# Minibinder variants against a Solirubrobacterales cupin

A leucine on a loop of this cupin from Solirubrobacterales is the hub of the binding site, with side chains from three helices of an 87-residue minibinder gathered around it. All structures and binding changes described here are computational predictions, not experimental observations.

Target sequence: MARENIFDTAFQYDLADPAGYRSGMAHMSRAAGGEALAVKLFELPVGQALCPYHYEYEEEWLVVVEGSIGVRRPGGVQELDRGDVICFPPGPEGAHKVYNRGEDGARVLMFSSAREPSVAVYPDSDKIGVWPGNDADHVILRRVDGDVDYWDGER

Starting binder: GKILAAVETVEANRGRLSAIKFVAAVEVLREALKDPEYADLAAEVEAYFAKGREENKGKRNPGGREDKDRENEAFLLEMLKKLEARQ

Predicted complex (target, then binder):
């Protein structure tokens, strides 16, 4: 019974997202009953990006379902069209920013492991996000403000 | 005009508003709020954004699921209707 259709679904979006980062997201894996993998569908309007430039320590895959997108990676910018598939490996070599500079809306399917603890690094804004699985311990920090000695503050 | 068209689009697509239509409606709202006549509504919108940012602090991918989407949609529609009523 838990069936999803990537061409017929309701998208989440957040009015508070800043200009340039407004997209729709549908949790395909959650809706279809998946637990081990995160499978997300994105509707990416012209002029928007999915996320800031970042890398994680989980392998992530992207499939272009409809339209065209640009992807910034450490090696440069790559244009992708419908049917293209790429992988973002864990670590700095998997850094990416997915955006739509075309003329029509795009749809991309992205999937990775749905595991916590997780970490993301944002080189352009010098941030690190840490999401251990306990909501009270989820944090995004500016790295320049957070680098301390291991023993700092200890007795 | 543009404001009425945005109201009609959001109303017609309640519960299933696409991101493309959402962004278009938000742009109509933001453009209209540049007029100082609507400073009170601009302040209301900024307060809503600030609340959203505070609620999302530390979270990986801000924004809720169904209830957050419905709340955002309702707020967008409310603001567009207030602007339309002043035309």
């Amino acid at each position: 019974m838990a069936r999803e259709n990537i061409f017929d679904t309701a998208f989440q979006y957040d009015l508070a997202d800043p200009a340039g980062y407004r997209s729709g997201m549908a949790h395909m894996s959650r809706a279809a009953g998946g637990e081990a993998l995160a499978v997300k569908l994105f509707e990416l309007p012209v002029g928007q990006a999915l996320c800031p430039y970042h890398y994680e320590y989980e392998e992530e895959w992207l499939v272009v379902v409809e339209g065209s997108i640009g992807v910034r990676r450490p090696g440069g910018v790559q244009e992708l069209d419908r049917g293209d598939v790429i992988c973002f490996p864990p670590g700095p070599e998997g850094a990416h920013k997915v955006y739509n500079r075309g003329e029509d809306g795009a749809r991309v399917l992205m999937f990775s492991s749905a595991r916590e603890p997780s970490v993301a690094v944002y080189p352009d804004s010098d941030k690190i996000g840490v999401w251990p699985g306990n909501d009270a311990d989820h944090v995004i920090l500016r790295r320049v403000d957070g680098d301390v000695d291991y023993w700092d503050g200890e007795r | 005009g543009k404001i009425l068209a945005a109201v009609e689009t959001v109303e017609a697509n309640r519960g299933r508003l696409s991101a493309i239509k959402f962004v278009a409606a938000v742009e109509v709202l933001r453009e209209a709020l540049k007029d100082p006549e609507y400073a009170d509504l601009a302040a209301e919108v900024e307060a809503y954004f600030a609340k959203g940012r505070e609620e999302n602090k530390g979270k990986r991918n801000p924004g809720g699921r169904e209830d957050k989407d419905r709340e955002n949609e309702a707020f967008l529609l409310e603001m567009l209707k207030k602007l339309e009523a002043r035309q």

That leucine is target L15. Each variant mutates the incumbent, the best binder so far, and is compared with it. Mutations carry forward only when a variant becomes the incumbent.

## 1. R30E

Binder R30, on helix 2, sits close to another positive side chain, target R22. Glutamate gives a large predicted gain, and the variant becomes the incumbent. E30 forms a salt bridge with target R22, while binder E27 loses its own. Replacing repulsion with attraction probably accounts for the gain.

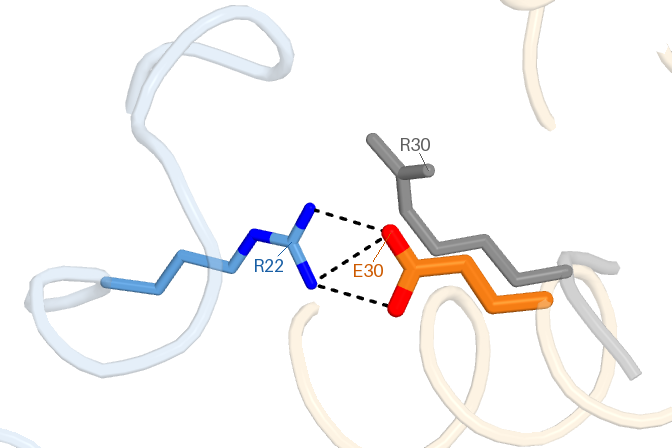
R30E beside target R22, with the old side chain in gray, the new one in orange and target residues in blue. Only one of the repeated predictions is pictured each time, with dashes for its possible hydrogen bonds; the text goes by what most predictions agree on, which may be fewer bonds.

## 2. I20H/E27L/N72Y

On helix 2, I20 rests against target E43 and P45, with a backbone hydrogen bond to E43, and E27 grazes target Q48. N72, on helix 4, lies against target L15. The calculation disfavors the combination. H20 keeps only marginal contact and L27 has no steady partner, although Y72 covers target Y13 to L15 and hydrogen-bonds to D14. The loosened hold at position 20 may be responsible, but no mutation is isolated.

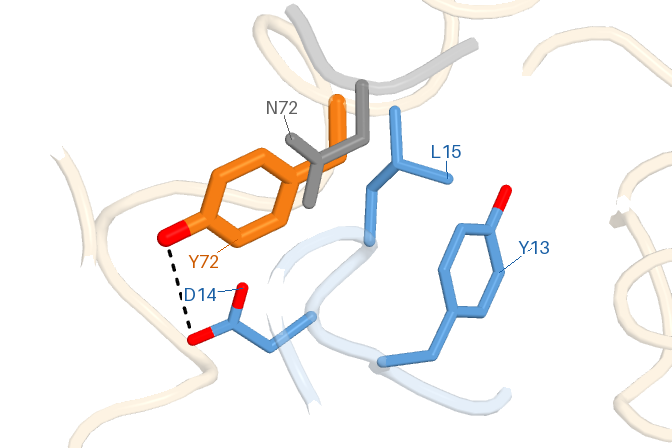
N72Y with target Y13, D14 and L15.

## 3. G58A

G58, in a binder loop, makes a backbone hydrogen bond to target W131. Alanine brings a large predicted loss. The bond disappears, possibly because the loop needs a conformation or a close fit that only glycine allows.

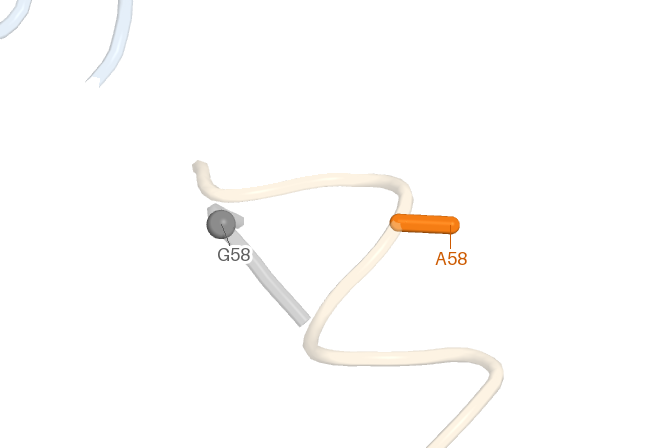
G58A, with the old binder overlaid on the new pose and no target residue near enough to draw.

## 4. Y48F

Y48, on helix 3, leans on target L15. Predicted binding is essentially unchanged with phenylalanine. F48 keeps the contact, suggesting that the hydroxyl contributes little.

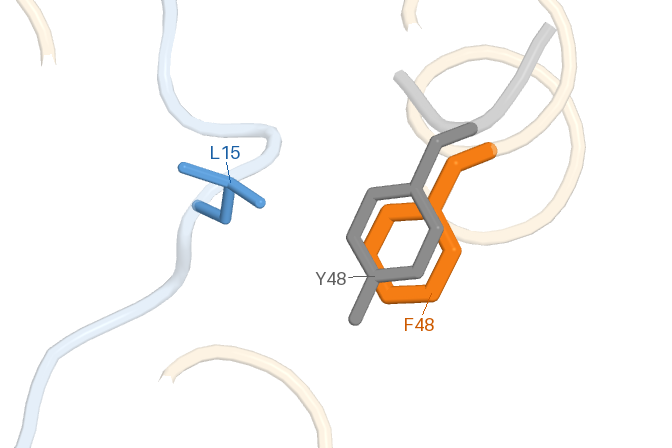
Y48F next to target L15.

## 5. D69T

In the incumbent, D69 on helix 4 only brushes target F11 and Y13. Threonine is strongly favored by the calculation and joins the incumbent. T69 fits against target Q12 and Y13 and hydrogen-bonds to the Y13 backbone. Elsewhere, binder G63 gains a backbone bond to target R30. Threonine likely suits this spot because it offers both a hydroxyl and a methyl group without burying a charge.

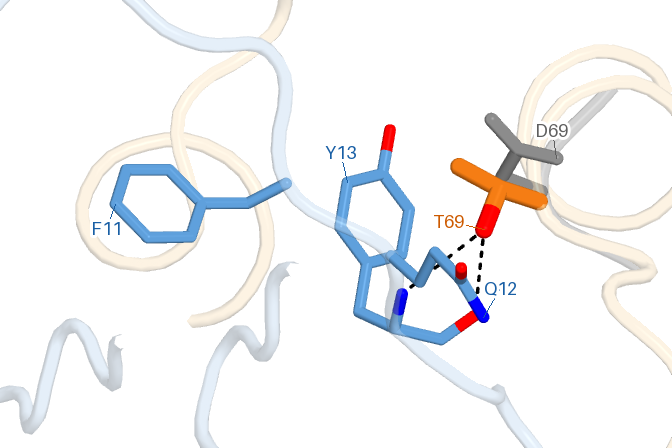
D69T with target F11, Q12 and Y13.

## 6. G52R

G52, on helix 3, makes glancing contact with target A16. The calculation is indifferent to arginine here. R52 meets target A16 and forms a salt bridge with target D14, but binder R65 loses its bridge to the same residue, so the effects may cancel.

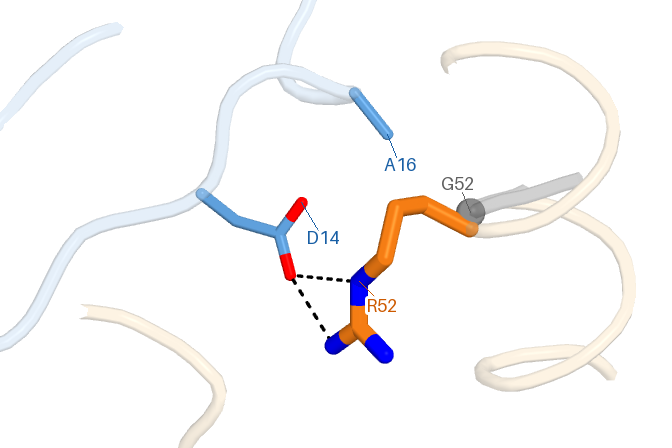
G52R near target D14 and A16.

## 7. L17F/R60V/E73Q

Binder L17 touches target Y13, and E73 hydrogen-bonds to it. Loop residue R60 has three target partners: a salt bridge with E56, a hydrogen bond to S118 and packing against W131. The result is a large predicted loss. F17 and Q73 both stay on target Y13, whereas V60 retains only W131. Losing the arginine's polar contacts is the likeliest cause, though the other mutations may contribute.

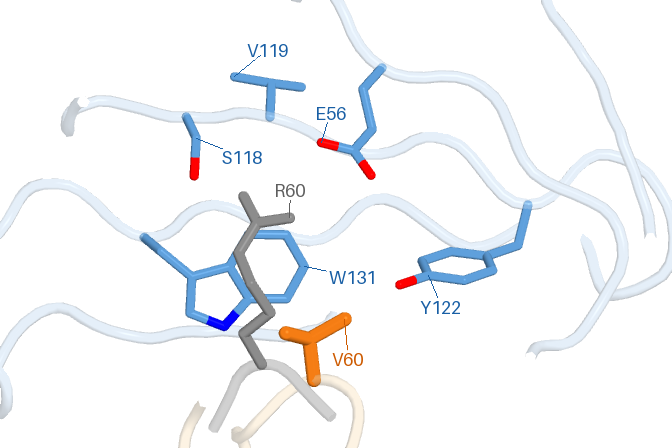
R60V among target E56, S118, V119, Y122 and W131.

## 8. F22Y

F22, on helix 2, sits against target Y13 and L15. Tyrosine produces neither a predicted gain nor a loss. It keeps both contacts and adds hydrogen bonds to the backbone of target D14 and L15, which perhaps only repay the cost of taking the hydroxyl out of water.

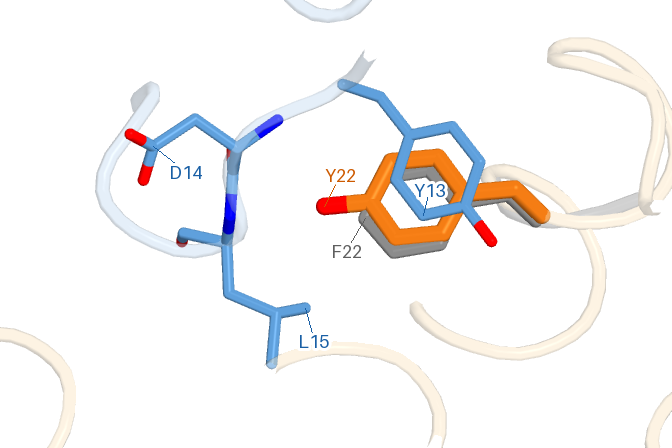
F22Y alongside target Y13, D14 and L15.

## 9. E27D

Binder E27 just reaches target Q48. Shortening it to aspartate leaves the prediction level. D27 only skims target R22, consistent with a peripheral role now that binder E30 supplies the salt bridge.

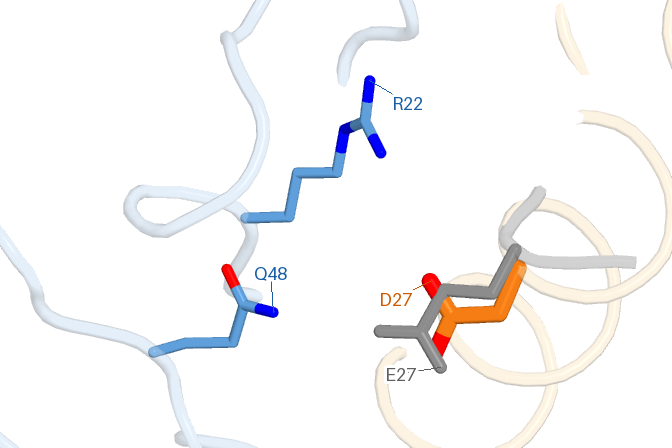
E27D with target R22 and Q48.

## 10. S18T/I20T/G52R

Binder S18 grazes target E43, I20 lies on target E43 and P45, and G52 brushes target A16. The calculation rates this variant about equal to the incumbent. T18 remains marginal, T20 swaps packing for hydrogen bonds to target E43, and R52 again takes target D14 from binder R65. These look like even exchanges.

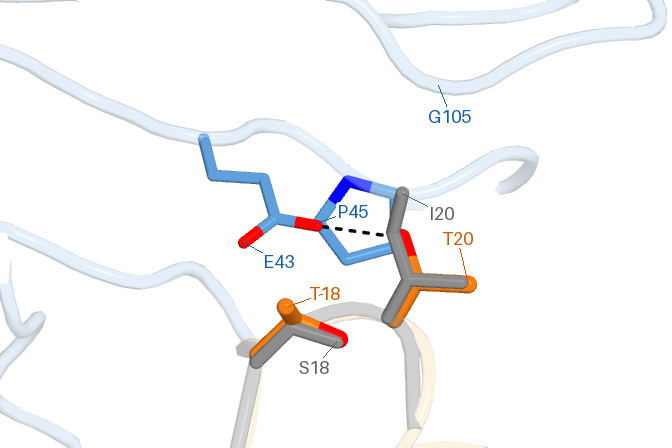
I20T and S18T near target E43, P45 and G105.

## 11. N72H

Binder N72 contacts target L15 and hydrogen-bonds to its backbone. Histidine makes no appreciable difference to predicted binding. H72 lies against target D14 and L15 and bonds to D14 instead, apparently an equivalent arrangement.

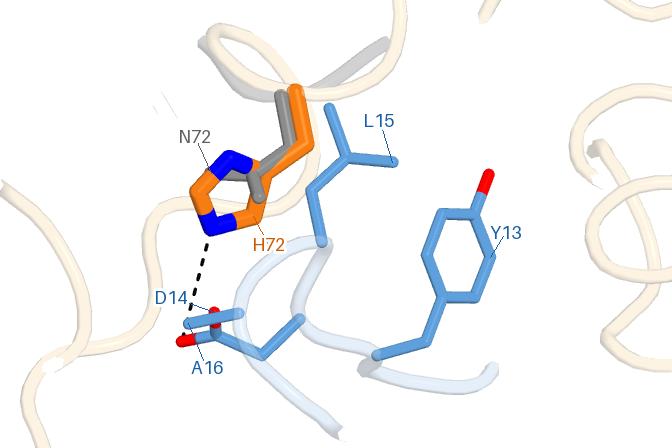
N72H with target Y13, D14, L15 and A16.

## 12. F75K

F75, on helix 4, is among the side chains around target L15. With lysine, the prediction holds steady. K75 still touches the leucine, presumably through the hydrocarbon part of its side chain.

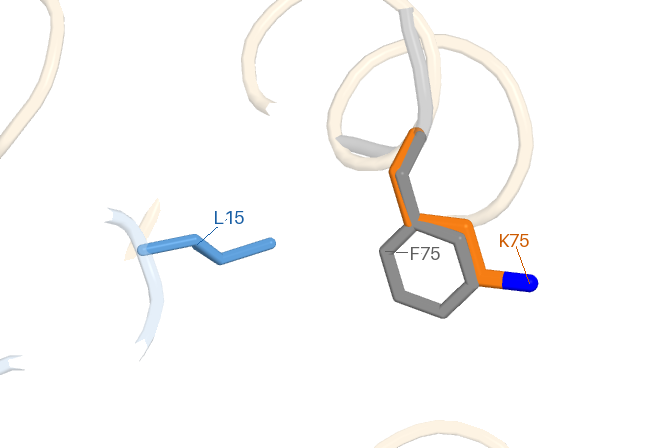
F75K beside target L15.

## 13. F22I

The ring of binder F22 spans target Y13 and L15. Isoleucine is disfavored by the calculation. I22 reaches only Y13, and binder L17 and F75 lose their contacts with target Y13 and L15, respectively. Since tyrosine is tolerated, the position seems to need the reach of an aromatic ring.

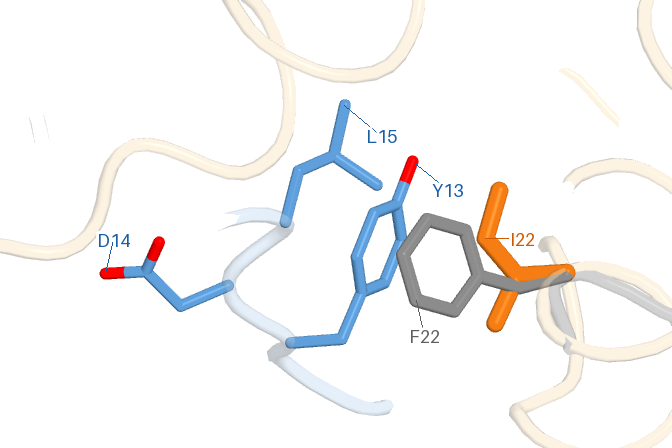
F22I with target Y13, D14 and L15.

## 14. I20S

Binder I20 covers target E43 and P45. Serine is neutral in the calculation. Like threonine, it hydrogen-bonds to target E43 through both backbone and side chain, which plausibly makes up for the lost packing.

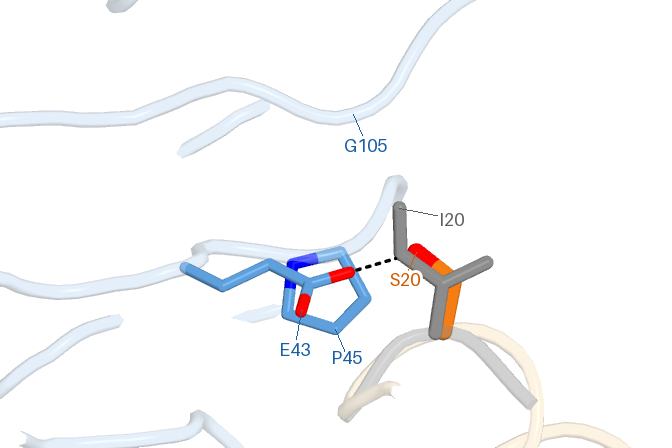
I20S near target E43, P45 and G105.

## 15. E27A

Binder E27 has only its faint contact with target Q48. Trimming it to alanine leaves predicted binding about where it was. A27 has no lasting target contact, again suggesting that this side chain is dispensable.

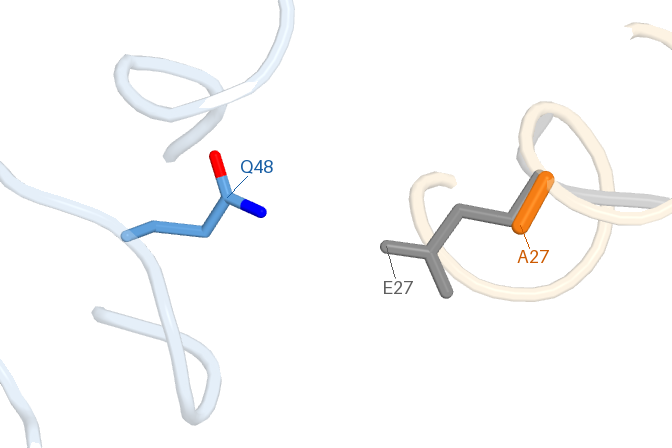
E27A and target Q48.

## 16. R60F

Binder R60 links target E56, S118 and W131. A predicted loss follows when phenylalanine takes its place. F60 lies against W131 and makes a backbone bond to it, but the E56 and S118 contacts vanish, as do the bonds from binder N56 to target D14 and binder G58 to target W131. As with valine, hydrophobic contact appears unable to replace the charged group.

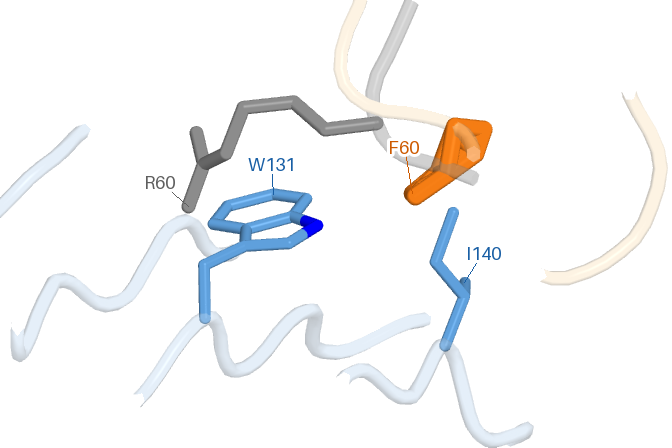
R60F with target W131 and I140, the old binder overlaid on the new pose.

## 17. D67H

D67, in the loop before helix 4, rests on target Q12. The calculation disfavors histidine. H67 finds no steady partner, binder P62 leaves target M25 and F42, and binder G63 loses its bond to target R30. The mutation may therefore unsettle the wider loop.

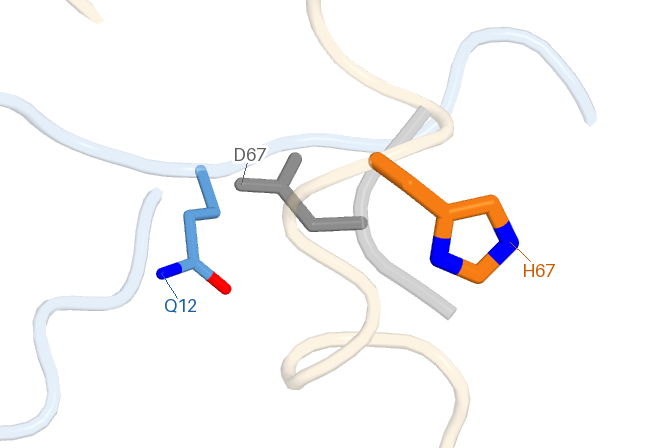
D67H near target Q12.

## 18. E8R/F49R/G52R

E8, on helix 1, has no steady target contact, while on helix 3 F49 touches target L15 and G52 grazes target A16. Together the mutations give a predicted gain, making this the incumbent.

R8 stays off the interface. R49 lies along target L15 and A16 and hydrogen-bonds to the L15 backbone, despite approaching the like charge of target R22. R52 again replaces binder R65 in the salt bridge with target D14. G52R alone is neutral, so the new bond from R49 is a plausible contributor, but neither F49R nor E8R is tested separately.

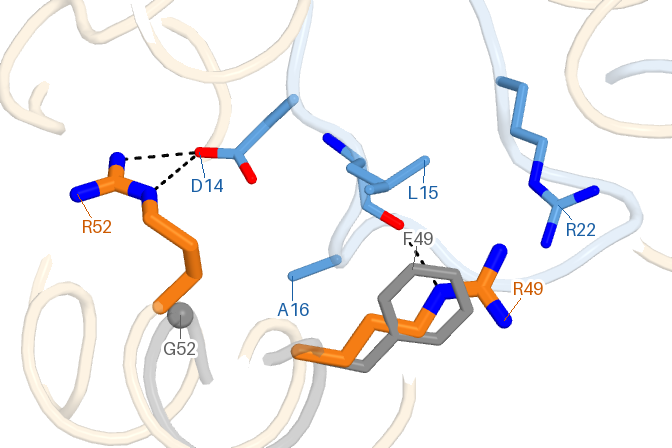
F49R and G52R with target D14, L15, A16 and R22.

## The best design and what the target wants

The best design is variant 18, which carries E8R/R30E/F49R/G52R/D69T and shows a large predicted gain over the start.

Final binder: GKILAAVRTVEANRGRLSAIKFVAAVEVLEEALKDPEYADLAAEVEAYRAKRREENKGKRNPGGREDKTRENEAFLLEMLKKLEARQ

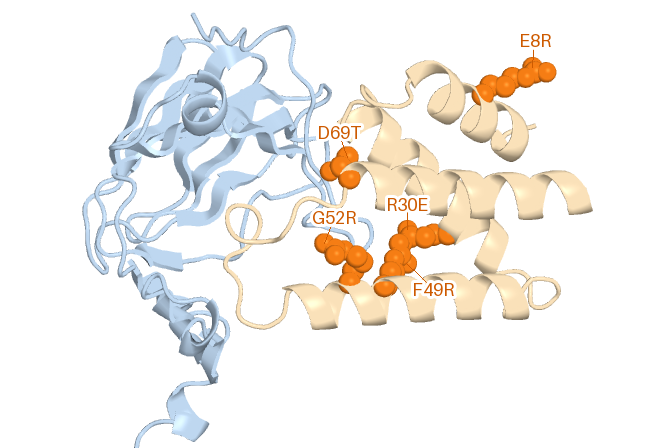
The final complex, with the target in pale blue, the binder in pale orange and side chains that differ from the start as orange spheres.

The predictions favor a binder that wraps the target loop from Q12 to A16 and hydrogen-bonds to its backbone. On the binder, that means an aromatic ring at 22 and threonine at 69, with arginines at 8, 49 and 52 supported only as a set. They also favor complementary charges, with binder E30 facing target R22 and binder R60 reaching target E56, S118 and W131.

Binder positions 27, 48 and 75 tolerate the single mutations tried, as do 20 with a small hydroxyl side chain and 72 with histidine. New hydrogen bonds or salt bridges bring little predicted benefit when they merely replace existing contacts. The calculation argues against arginine at binder position 30, isoleucine at 22, a hydrophobic side chain at 60, and disturbing the binder loop at G58 or D67.